Student: The target is a carboxypeptidase regulatory-like domain-containing protein from a Candidatus Bathyarchaeota archaeon: MIKIYGKVTDFEGNPIEGATVVIVSKEFEVLYQTFSDGDGKYNLNVNEGNYIALWACKDYAVKNLEYWAWNIPAYQDLEVNPRINGLEVYAINAWMPQGGLPSMQIYFRPMSLKRSREFTQRLGIGFPPSPDEIRNVSNNFSTIDIAPNLTKNEIEVIIDNQTVRVLEINKVKEAAGGNQSIYGYLIQTALPVNSKTSRNPGYSQIRIIITDRETGEKGEGCLFCKRIWEMNNWI

The starting binder is a nanobody: EVQLVESGGGLVQPGGSLTLSCAASGFTDRIFYAAWYRQAPGKKRELVAYISSSGTILYMKSVKGRFTISRDNAKNSVYLQMNSLRAEDTAVYYCAAGFGGEGRDYWGQGTLVTVSS

The predicted pose of the binder on its target:
């Protein structure tokens, strides 16, 4: 059994009691589940393996969306510390491009609870909308515009417990099915500095922390990935 | 005041079906997420099914393919269709939901499901 553990908090460090924390399969089945305690702490004992995600949520209040950590490498005990608020950072992908500046490319999709509500309000429909309600107003929009507007000042990226510099940021459209799009972000970051005293767990952890300066909402997402850059001497 | 009321529990034979309902009253906004939890005697409460405002749906592994969570915005209600029921599905089932404009989540009082011959 592998222990997955941590603390669920808001972005001010206050513990969140009674948050649901789950490990899901690639079919989005709940394989393991627990609740955070009065100190925000949780503990899961799982079989050794790779899991598609850890998901955490306090049974949604007005101000919170979900936390996601992707590609869970449960081959040794693992600490994951969800932070939840009104932004969700999901669908994180990262890679090191061949050639060029030594860097990490990261794609993610952010979503704002407040902007989602405002979007349906502007369309004159309820929240959450039904498929019929969306279809009835689909000629009035081409983009599901619910992402925060982010600059380098609103994004913090931590790779292997090191804050890395965000080098470039691009807000991009992604097809969402039908004739509609959503916004995602493609960012480029510096690589972390390898330390001779660091242990190599066989993976890297990428954390993306975002702030929506207009709504005041915050969010965090996490990706575990293969340590592909450890074979690269460009840092 | 704001209330969630579960219904549809009862006694059913193994292999049978039940539909649980969760009706929201006193709310000004629609349910934007909902979950069904269950608790059997002597066991910890567990998430059975979850549906988010963004369209994320999660099920327990043991119920996936047999249970379906759904939402009816016109009735401001959430359902759990339970098919192919087994003895291990015996529990008190709780509806939990969040609403826009509210500062917290809400829970129903629970409805008992008993699967026994």

What is the site like?

Tutor: It combines target strands bearing V30 and W55, loops around Y60 and P128, and the helical residues R117 and E133. Numbering runs sequentially along each chain, without an antibody scheme. All structures and binding outcomes here are predicted, not measured.

Student: The first trial is Y50A, in CDR2. Is my colleague right that it binds more poorly than the start?

Tutor: Yes, predicted binding is weaker. The change removes an aromatic ring, but neither design can be placed reliably on the target, so contacts cannot explain the loss.

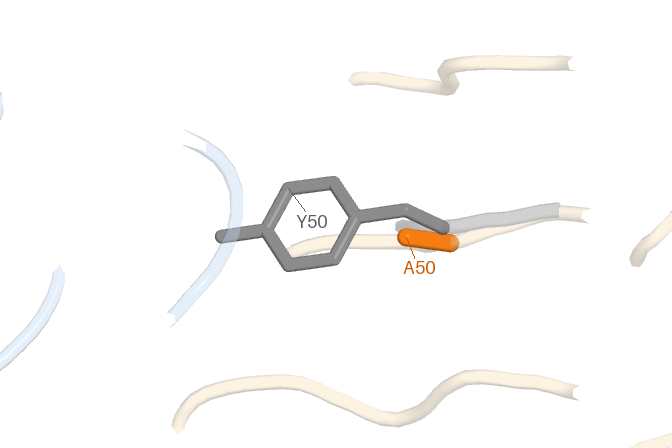
Y50A, with no target residue close enough to draw; close-ups show old side chains in gray, new ones in orange and target residues in blue. Only one of the repeated predictions is pictured each time, with dashes for its possible hydrogen bonds; some don't hold up in repeat predictions, and the text doesn't count them.

Student: Does S54D, also in CDR2, improve binding?

Tutor: No, it makes predicted binding worse. It adds a negative charge, but there is still no dependable pose to interpret.

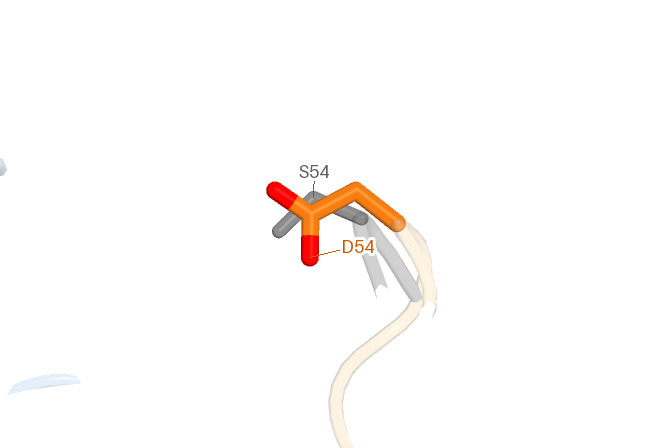
S54D, with no target residue near enough to show.

Student: Does Y33W, in CDR1, bind less or more avidly than the start?

Tutor: Less avidly, by prediction. The ring system is larger, but what it meets remains uncertain.

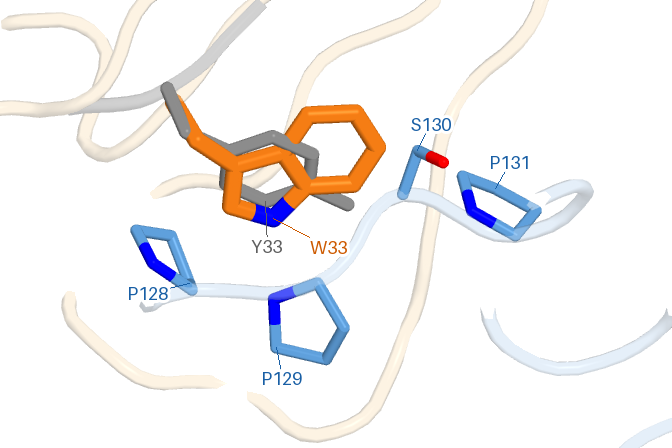
Y33W, with target P128, P129, S130 and P131.

Student: Do I57V and L58Q together, in CDR2, make the binder less effective?

Tutor: Yes, it is expected to bind less well. One side chain shrinks and the other turns polar, with no reliable pose to interpret either. The start remains the current lead.

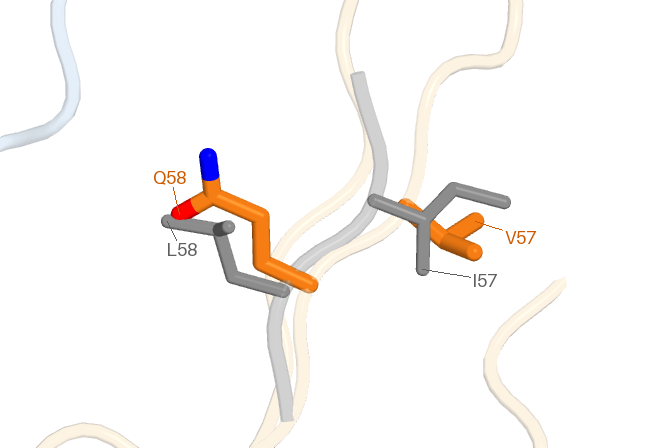
I57V and L58Q, with no target residue within drawing range.

Student: How would S54G in CDR2, with G103D in CDR3, change engagement?

Tutor: They greatly strengthen predicted engagement, and both carry forward. A credible pose appears, in which binder G54 hydrogen-bonds through its backbone to target Y60, while binder D103 grazes target V62 and K63. Glycine may permit a favorable backbone turn, but neither change is tested alone.

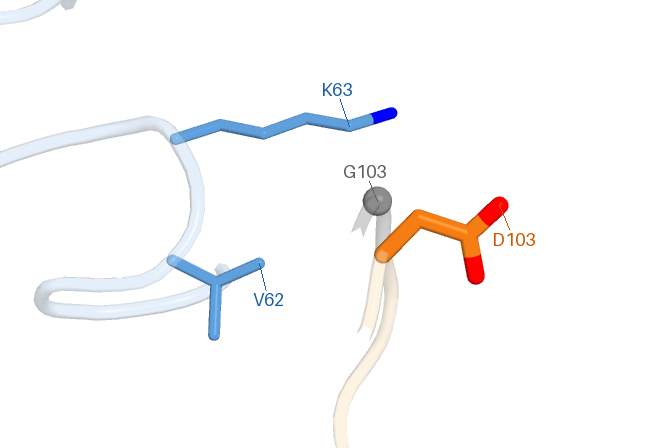
G103D, with target V62 and K63.

Student: Is my colleague right that Y59R, in CDR2, binds more poorly than the current lead?

Tutor: No, computed binding is comparable, so tyrosine stays. Either residue makes a backbone-to-backbone hydrogen bond with target V30, which may explain the tolerance. Elsewhere, binder K64 gains a salt bridge to target E29, while binder F32, G54 and L58 lose contacts with target V62, Y60 and V30, respectively.

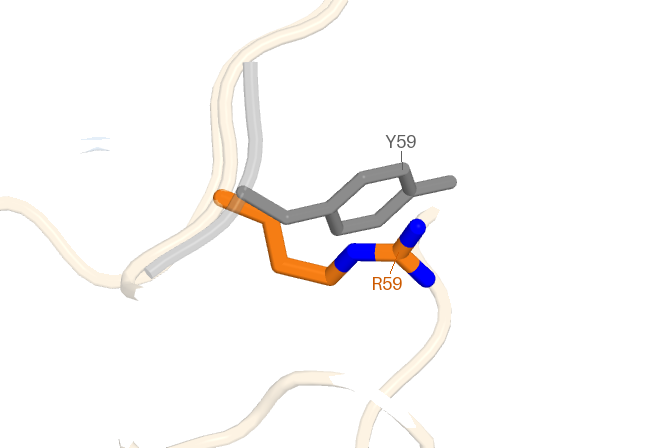
Y59R, with no target residue close enough to draw.

Student: Does R104H, in CDR3, improve binding?

Tutor: Yes, predicted binding improves, making this the current lead. Both arginine and the smaller, mostly neutral histidine only brush target D59 and V62, and binder T56 loses its packing against target E66. These contacts do not explain the gain.

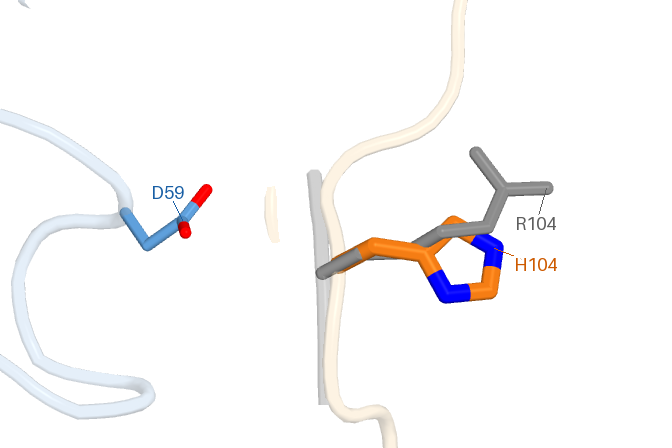
R104H, with target D59.

Student: Does R30D, in CDR1, bind less or more avidly than the current lead?

Tutor: Less avidly, as modelled, so arginine stays. Binder R30 lies against target G126 and P128, hydrogen-bonds to the P128 backbone and forms a salt bridge with target E133. Aspartate merely skims target F127 and P128, although binder T56 regains its packing. A short, negative side chain probably lacks both the reach and the charge this spot favors.

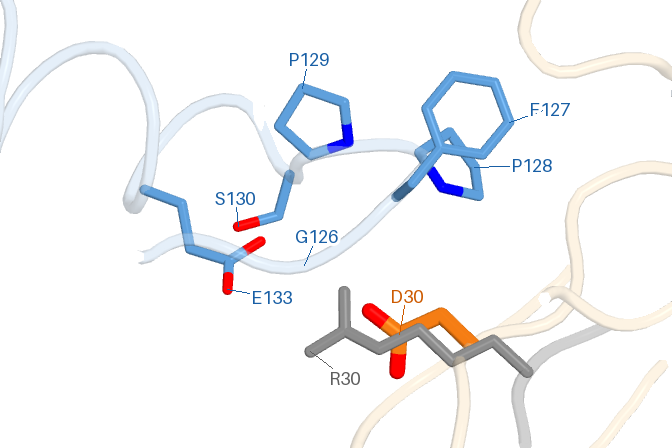
R30D, with target G126 through S130 and E133.

Student: Does F32L, in CDR1, render the binder less effective?

Tutor: No, it is predicted to bind more effectively, and the change is kept. Phenylalanine rests against target A61, V62, R117, F127 and P128. Leucine retains only A61, V62 and F127, while binder R30 gains packing against target F127. Perhaps the smaller hydrophobic side chain lets the loop settle better.

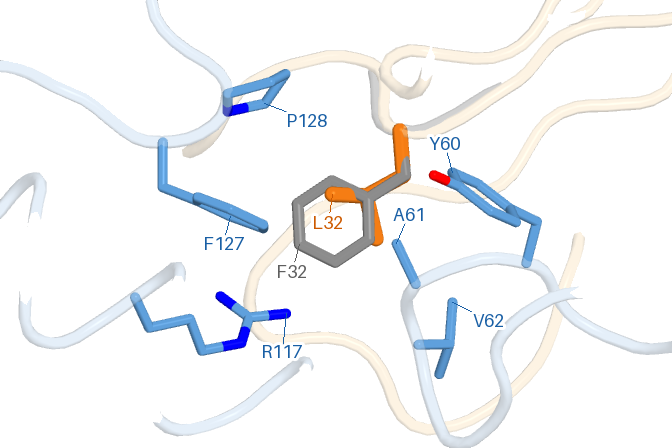
F32L, with target Y60, A61, V62, R117, F127 and P128.

Student: How would S53N, in CDR2, alter engagement?

Tutor: It weakens predicted engagement, so serine stays. Both residues sit against target P128. The larger amide finds no new partner, but the contacts offer no clear cause.

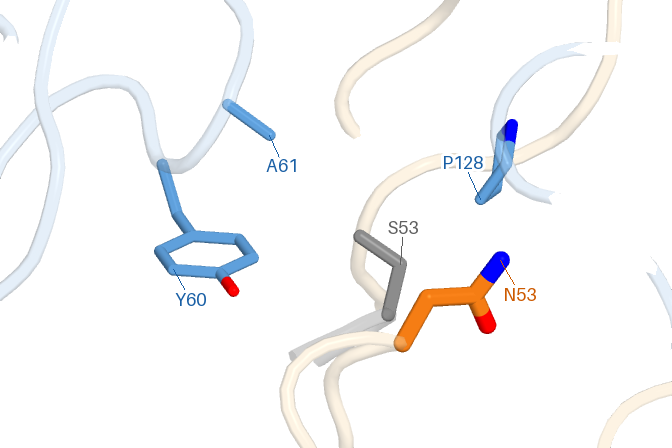
S53N, with target Y60, A61 and P128.

Student: Is my colleague right that T56Y in CDR2, with H104Y in CDR3, binds more poorly than the current lead?

Tutor: Yes, predicted binding is far worse, and neither is kept. Beforehand, binder T56 hydrogen-bonds to and packs against target E66, and binder H104 lightly touches target V62. Afterward, the binder has no reliable placement. The bulky rings may crowd the interface, but neither can be singled out.

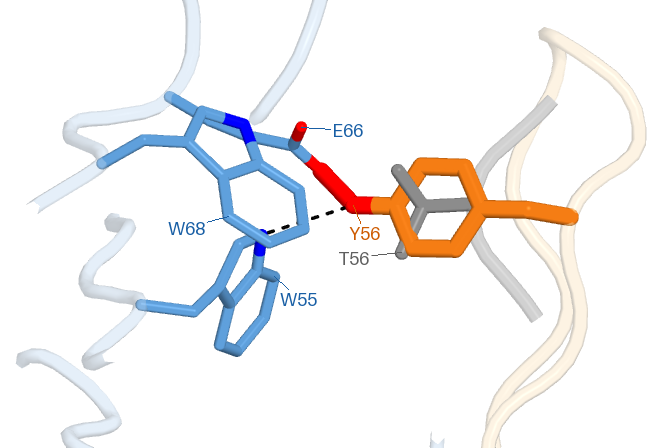
T56Y, with target W55, E66 and W68.

Student: Does S52N, in CDR2, improve binding?

Tutor: Yes, computed binding improves, and this becomes the current lead. Asparagine keeps serine's packing against target Y60 and adds a hydrogen bond to target E66, plausibly because its longer side chain reaches the carboxylate. Binder Y33 also gains a hydrogen bond to target D59.

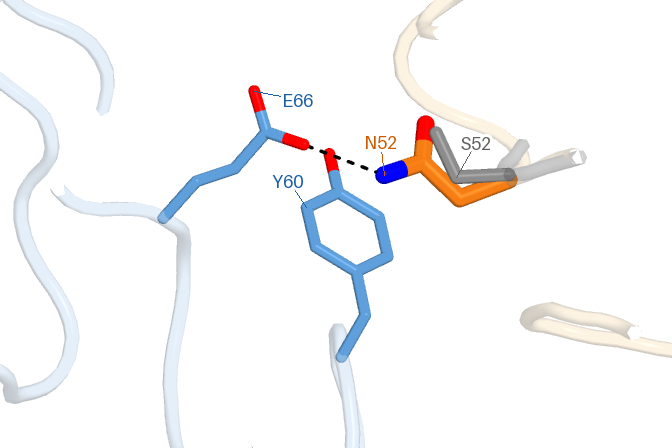
S52N, with target Y60 and E66.

Student: With I31V in CDR1 and S53A in CDR2, does the nanobody bind less or more avidly?

Tutor: About equally, by prediction, so the current lead stands. Valine, like isoleucine, hardly reaches target P128, while alanine preserves serine's packing on that proline. This suggests that neither the lost methyl nor the lost hydroxyl is essential.

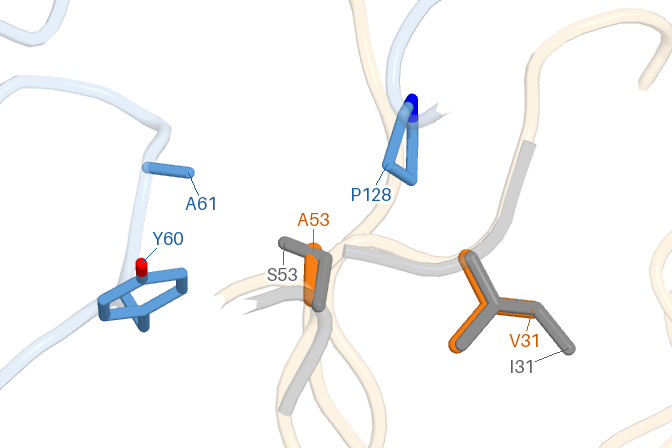
I31V and S53A, with target Y60, A61 and P128.

Student: Do H104R and D105E, in CDR3, make the binder less effective?

Tutor: No, it is expected to bind more effectively, and both are kept. Histidine grazes target V62, whereas the restored arginine has no consistent target contact. Binder residue 105 remains negative and close to the similarly charged target D59. The contacts leave the gain unexplained. Histidine outranks arginine in an earlier trial, but the background differs, so D105E cannot take sole credit.

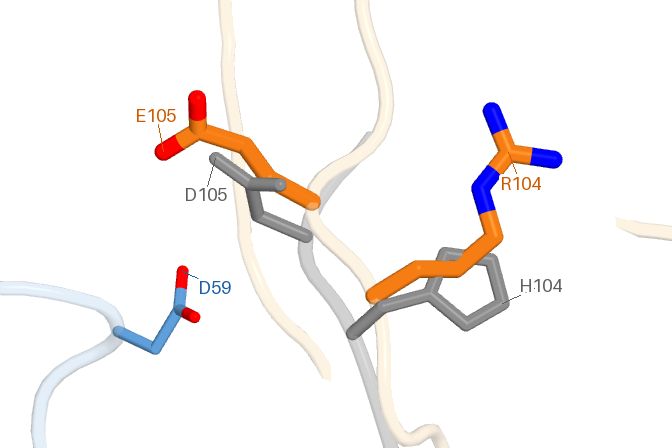
H104R and D105E, with target D59.

Student: Which design ranks best overall?

Tutor: The one carrying F32L, S52N, S54G, G103D and D105E, with a confidently modelled interface and far better predicted binding than the start: EVQLVESGGGLVQPGGSLTLSCAASGFTDRILYAAWYRQAPGKKRELVAYINSGGTILYMKSVKGRFTISRDNAKNSVYLQMNSLRAEDTAVYYCAAGFGGEDREYWGQGTLVTVSS

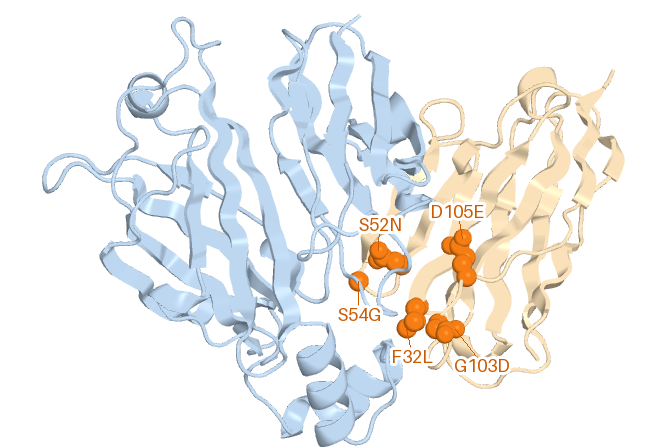
The final complex, with the target pale blue, the binder pale orange and side chains differing from the start as orange spheres.

Student: What does this target want from a binder?

Tutor: In CDR1, the predictions favor a long, positive R30 reaching target P128 and E133, and leucine over phenylalanine at 32, against target A61, V62 and F127. Binder Y33 adds a hydrogen bond to target D59.

In CDR2, they favor compact hydrogen-bond donors, N52 and T56, facing target E66, and a small residue at 53. Binder G54 bonds to target Y60, though its benefit is seen only alongside D103. Binder Y50 and L58 cover target W55, while binder Y59 and framework K61 pair with the backbone of target V30. CDR3 affects the ranking despite little contact, so its preferences are less clear.

The predictions argue against aspartate at binder position 30, asparagine at 53, and tyrosines together at 56 and 104. Y50A, S54D, Y33W and I57V with L58Q also fare worse, but without reliable poses they are weaker warnings.